Researcher: The target is an anti-sigma factor antagonist from Spirochaetia: MQIEVRNLERASILNLKGRLDLEHVARLSESVMEALNRSQKYIVLNMIDVTDISSTGIGRILQLSRECESRGAALALSDPSAVVEYVLDLARLKDIFQIYASDQEALEKLQR

The starting nanobody, numbered sequentially, is: EVQLVESGGGLVQAGGSLRLSCVASGITISDDAQAWYRQPPGNERDWVATILEDYAAYADSVKGRFTVSRDNAKNTLYLQMNSLEPEDTATYYCWDGDDKIWGQGTLVTVSS

Modeller: Every structure and every verdict on binding here is computed, not measured.

Researcher: What does D98N do in the binder's CDR3?

Modeller: Predicted binding is essentially unchanged, so the starting design remains the incumbent. Like aspartate, asparagine hydrogen-bonds to target Ser54, Ser55 and Thr56, although packing on Thr56 lapses. This suggests that polar shape matters more here than charge.

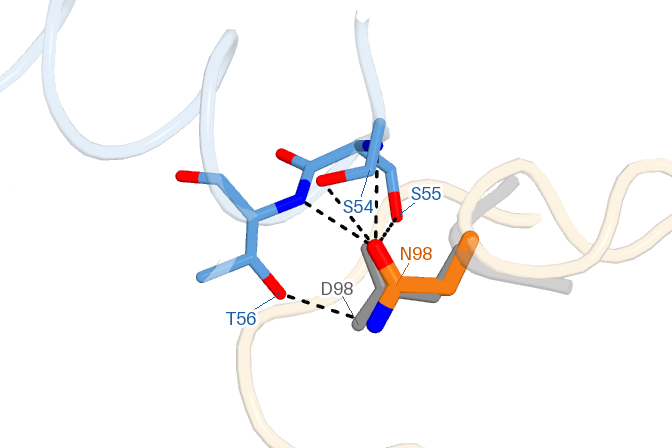
D98N beside target Ser54, Ser55 and Thr56, with the old side chain gray, the new one orange and the target's residues blue. Only one of the repeated predictions is pictured each time, with dashes for its possible hydrogen bonds; the text goes by what most predictions agree on, which may be fewer bonds.

Researcher: And L52W, in CDR2?

Modeller: That is a predicted loss. Tryptophan keeps leucine's packing on target Gly59, Leu62 and Leu93, reaches Ile58 and Ile96, and hydrogen-bonds to the Ser55 backbone. But binder Asp32 and Thr50 lose packing, so the larger ring may unsettle its neighbors.

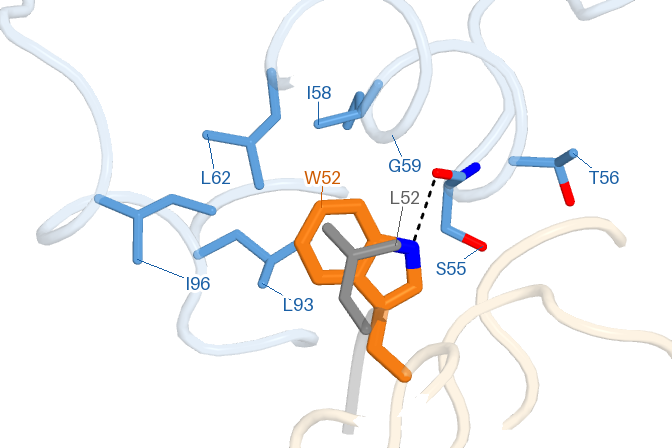
L52W among target Ser55, Ile58, Gly59, Leu62, Leu93 and Ile96.

Researcher: What about T50F, in the same loop?

Modeller: The modelled interface deteriorates sharply. Threonine hydrogen-bonds to the backbone of target Ala91 and packs against Leu93, whereas the mutant cannot be placed reliably. Phenylalanine lacks the hydroxyl and is probably too large.

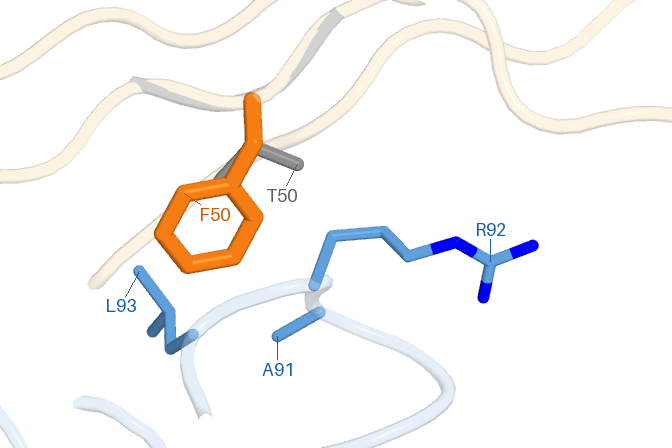
T50F overlaid on the earlier pose, near target Ala91, Arg92 and Leu93.

Researcher: How does D31T fare in CDR1?

Modeller: It makes no real difference to the prediction. Aspartate only grazes target Ser55 and Thr56, and threonine only grazes Thr56, so little seems to be at stake.

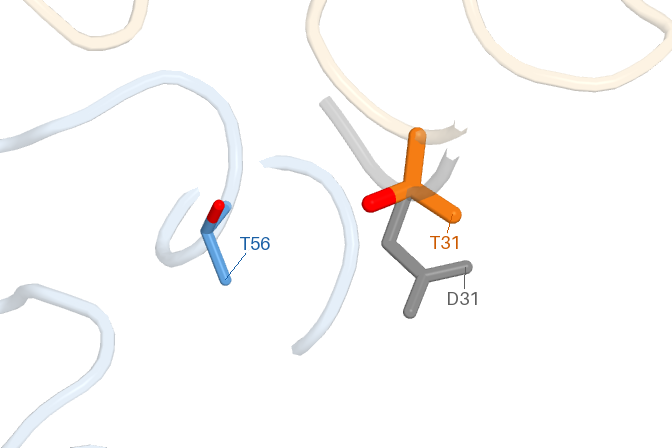
D31T next to target Thr56.

Researcher: What happens with A33N, also in CDR1?

Modeller: It is predicted to boost binding, and the mutant becomes the incumbent. The residue's backbone hydrogen bond to target Ser55 persists. Elsewhere some packing lapses, but binder Leu52 now rests against target Ser55 and Ile58, and binder Trp95 hydrogen-bonds to target Tyr86. The benefit may come from the whole interface settling differently.

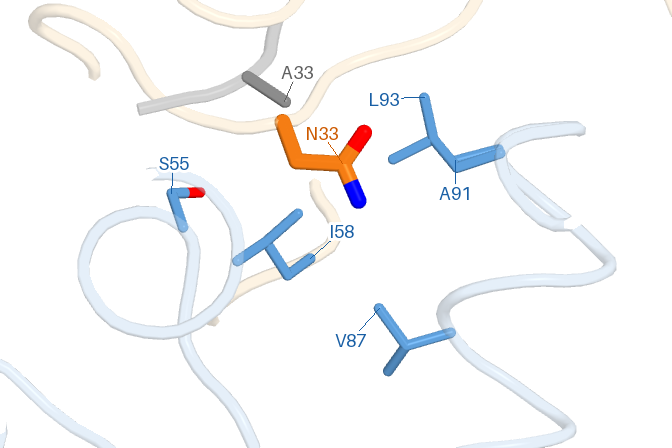
A33N with target Ser55, Ile58, Val87, Ala91 and Leu93.

Researcher: With that carried forward, what does A57K do in CDR2?

Modeller: It brings a predicted gain and joins the incumbent. Alanine has no stable contact, while lysine forms a salt bridge with target Asp95 and a hydrogen bond to the Arg92 backbone. Its length and positive charge plausibly suit these partners.

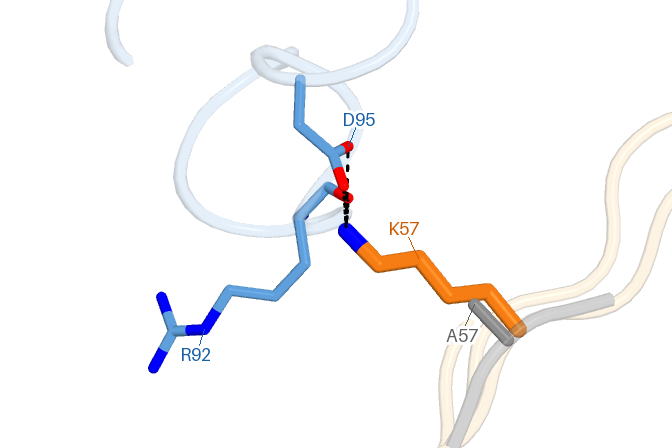
A57K alongside target Arg92 and Asp95.

Researcher: Suppose D31S and D98Y come together?

Modeller: The mutant is a much poorer predicted binder. Ser31 stays marginal, like the aspartate it replaces. Tyr98 packs on target Ser54 but forfeits Asp98's hydrogen bonds to Ser55, and binder Trp95 loses target Tyr86. I suspect the tyrosine, though this pair cannot separate the swaps.

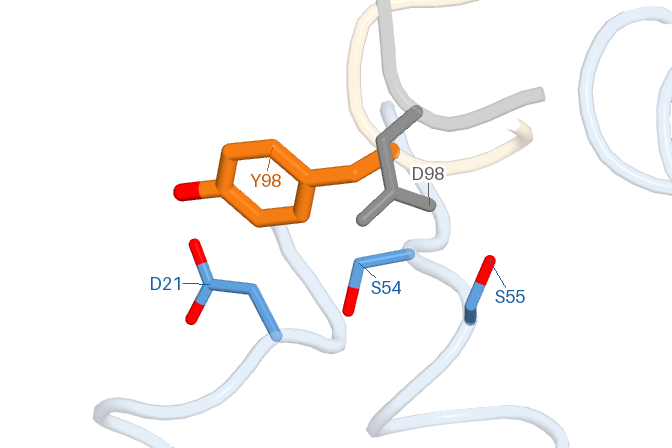
D98Y near target Asp21, Ser54 and Ser55.

Researcher: And G97Y with K100Q, both in CDR3?

Modeller: The predicted loss is large, and no dependable binding arrangement emerges. In the incumbent, Gly97 just brushes target Val87, while Lys100 forms a salt bridge with target Asp52 and packs on Val83 and Tyr86. Added bulk, lost charge or both could be responsible.

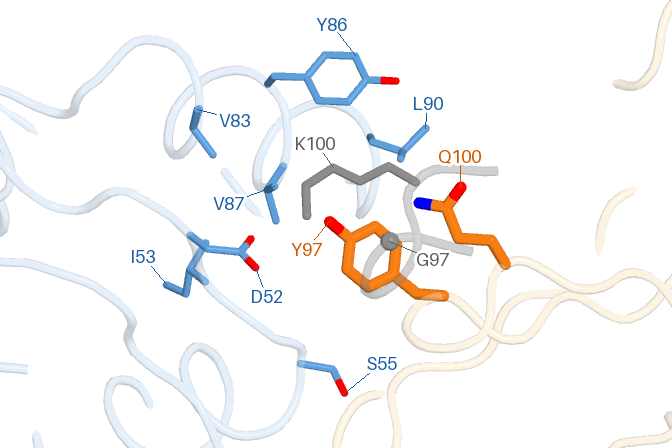
G97Y and K100Q with target Asp52, Ser55, Val83, Tyr86, Val87 and Leu90.

Researcher: What does T50I do?

Modeller: It is predicted to diminish binding severely. Threonine packs on target Ala91 and hydrogen-bonds to its backbone, but with isoleucine the pose is uncertain. Isoleucine is branched like threonine and only modestly larger, so, taken with phenylalanine, it points to a need for a small hydroxyl-bearing residue.

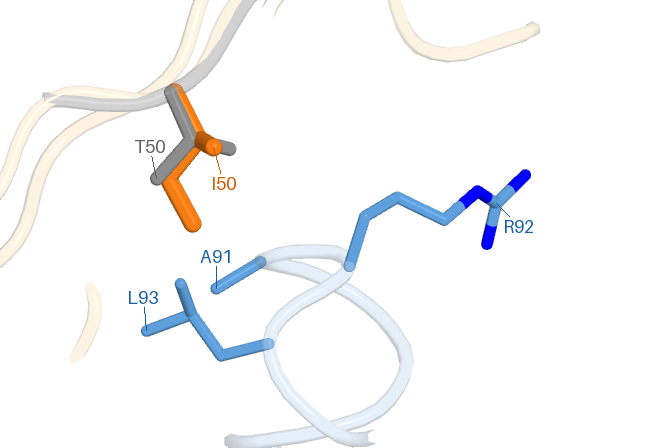
T50I superimposed on the earlier pose, beside target Ala91, Arg92 and Leu93.

Researcher: How about N33P?

Modeller: The modelled interface deteriorates. Proline adds packing on target Ser54 and Val87, but it has no backbone NH, and the backbone hydrogen bond that both alanine and asparagine make to Ser55 disappears. Binder Asp98 also loses its bonds to that serine. New bonds from binder Asp31 apparently fail to compensate.

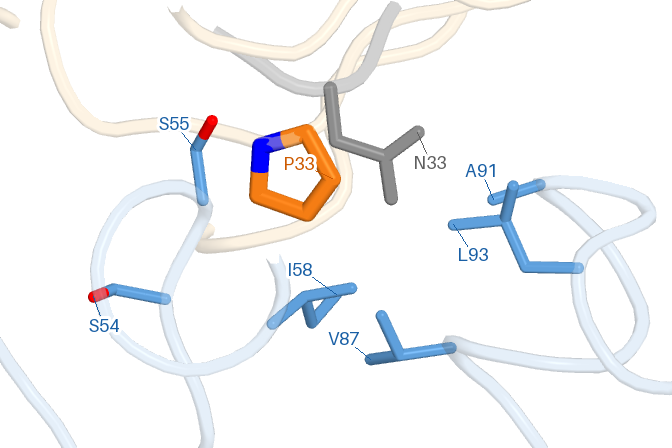
N33P amid target Ser54, Ser55, Ile58, Val87, Ala91 and Leu93.

Researcher: And K57Y?

Modeller: This mutant is a poorer predicted binder than the incumbent. Tyrosine hydrogen-bonds to the backbone of target Ala91 and Arg92 and packs on Arg92 and Leu93, yet gives up the salt bridge to Asp95. The charge pair seems worth more than the extra packing.

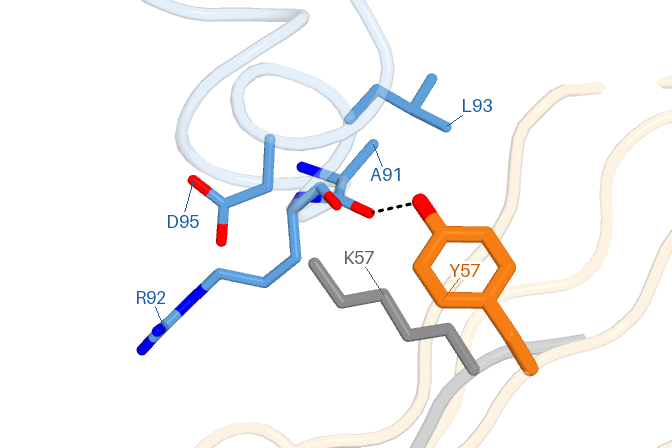
K57Y with target Ala91, Arg92, Leu93 and Asp95.

Researcher: What comes of D32T in CDR1?

Modeller: Predicted binding holds level, and the incumbent stays. Threonine packs against target Ser55, which aspartate hardly reaches, but that contact appears to add little.

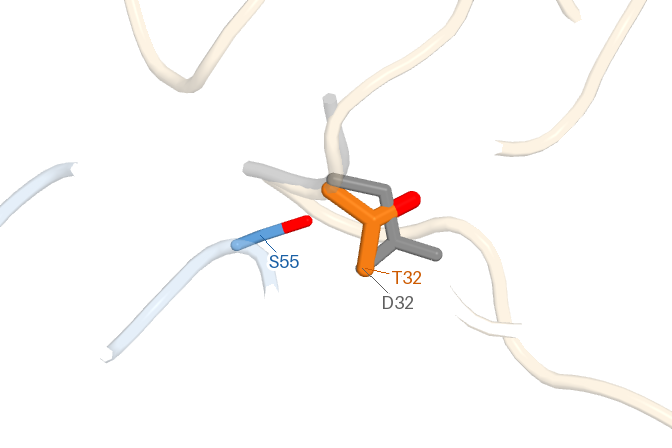
D32T beside target Ser55.

Researcher: What about D31E together with G97R?

Modeller: The pair gives a steep predicted loss, with no trustworthy pose. The original residues sit only lightly against the target, Asp31 at Ser55 and Gly97 at Val87. Since position 31 tolerates threonine, crowding by arginine is the likelier cause, but neither swap is isolated.

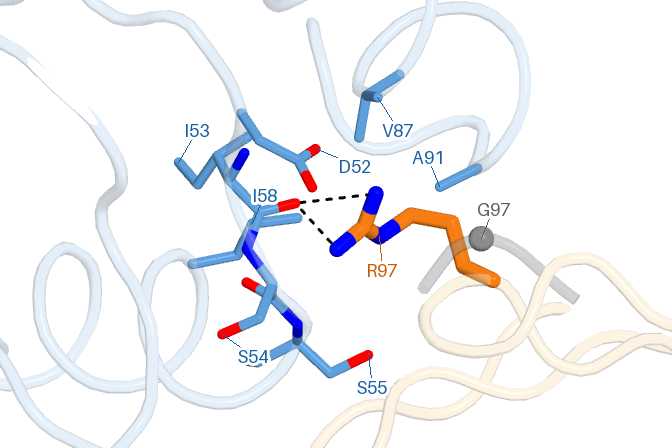
G97R among target Asp52, Ser54, Ser55, Ile58, Val87 and Ala91.

Researcher: How does D98S compare?

Modeller: It is predicted to diminish binding greatly. Aspartate packs on target Ser54 and Ser55 and hydrogen-bonds to the latter, while serine holds no lasting contact. Although polar, it is probably too short to do what aspartate and asparagine do.

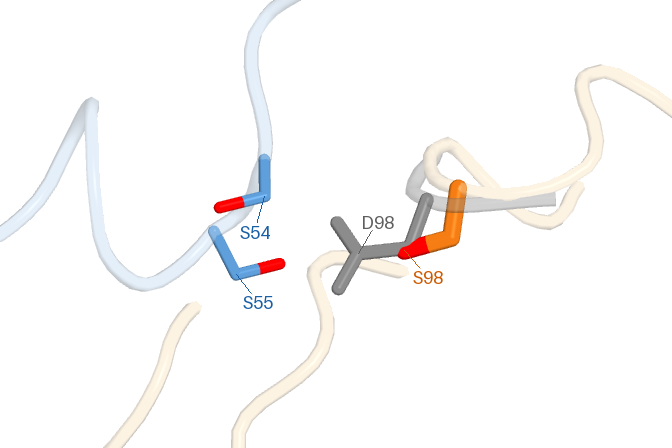
D98S near target Ser54 and Ser55.

Researcher: And D31G in CDR1 with A56K in CDR2?

Modeller: The modelled interface improves, and both swaps enter the incumbent. Gly31 skims target Ser55 as aspartate does, and position 56 makes no consistent contact as either alanine or lysine. Framework Tyr37 of the binder gains a hydrogen bond to target Arg92. The swapped residues' own contacts do not explain the result, and neither can be credited alone.

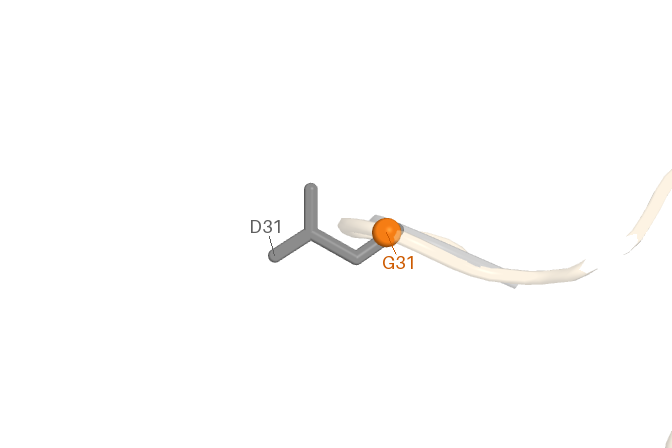
D31G, with no target residue close enough to be drawn.

Researcher: What does D98Y do by itself on that background?

Modeller: The predicted loss is heavy. Aspartate anchors the loop at target Ser54 and Ser55, and with tyrosine the binder has no convincing placement. So this swap is damaging without D31S, probably because the ring cannot reproduce the compact hydrogen bonding.

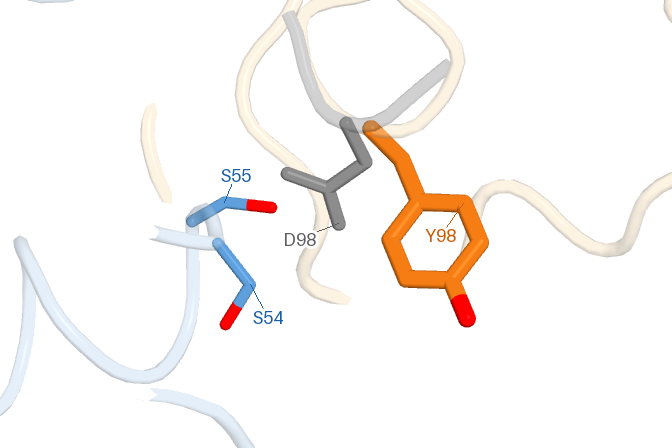
D98Y next to target Ser54 and Ser55.

Researcher: And G97L combined with K100Q?

Modeller: Together they are predicted to diminish binding. Leu97 packs on target Val87, Leu90 and Ala91, far beyond glycine's reach. Gln100 lies against Leu90, giving up lysine's salt bridge to target Asp52 and its packing on Val83 and Tyr86. Binder Tyr37 also loses its hold on target Leu90 and Arg92, suggesting that the binder shifts.

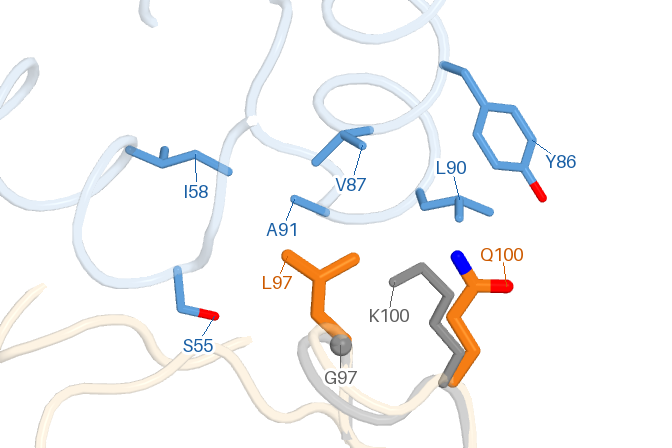
G97L and K100Q, with the old binder laid onto the new pose, near target Ser55, Ile58, Tyr86, Val87, Leu90 and Ala91.

Researcher: What about G97L alone?

Modeller: It yields a far poorer predicted binder. Leucine packs on target Ser54, Ser55 and Val87, but binder Tyr37 loses its Leu90 packing and Arg92 bond, and binder Thr50 loses its Ala91 packing. Every mutant with a side chain at 97 fares worse, so glycine may permit a close fit. K100Q seems to soften the damage from leucine, which leaves the value of Lys100 itself unsettled.

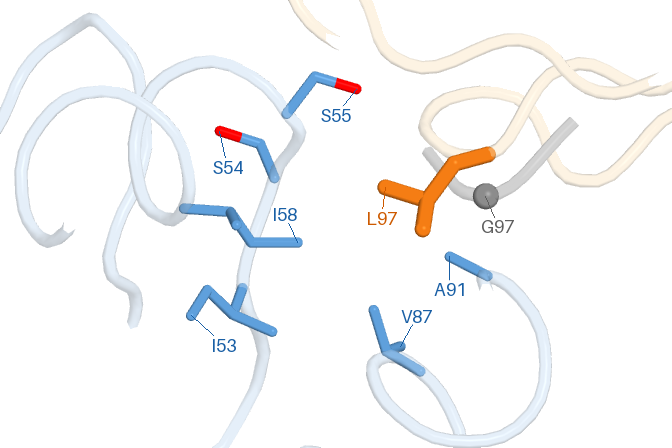
G97L among target Ile53, Ser54, Ser55, Ile58, Val87 and Ala91.

Researcher: Which design is best overall?

Modeller: The incumbent carrying D31G, A33N, A56K and A57K. It is a far better predicted binder than the start, although confidence in its modelled interface is only moderate. Its sequence is: EVQLVESGGGLVQAGGSLRLSCVASGITISGDNQAWYRQPPGNERDWVATILEDYKKYADSVKGRFTVSRDNAKNTLYLQMNSLEPEDTATYYCWDGDDKIWGQGTLVTVSS

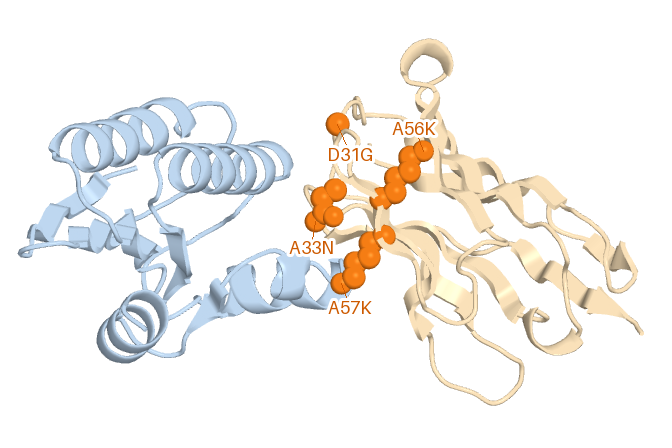
The whole final complex, with the target pale blue, the binder pale orange and the side chains that differ from the start as orange spheres.

Researcher: What does this target want from a binder?

Modeller: The predictions favor precise polar anchors around a hydrophobic center. At target Ser54 and Ser55, they favor aspartate at binder position 98, with asparagine comparable in the starting design, and asparagine at 33 with its backbone free to hydrogen-bond. Along target Ala91 to Asp95, they favor the small hydroxyl of binder Thr50 and the long, positive side chain of Lys57.

Between these anchors, binder Leu52 covers target Ile58, and binder Trp95 covers target Tyr86, Val87, Leu90 and Ala91. Binder Tyr37, Trp47 and Tyr55 pack on target Leu90, Arg92 and Leu93 respectively, and binder Lys100 pairs with target Asp52, though none of these aromatics is varied and Lys100 never changes alone. Binder positions 31 and 32 appear tolerant.

The predictions argue against bulky hydrophobic residues at binder position 50, tryptophan at 52, proline at 33, tyrosine in place of Lys57, serine or tyrosine at 98, and large replacements for Gly97. Extra packing repeatedly fails to pay in these models when it costs an existing anchor or displaces a neighbor.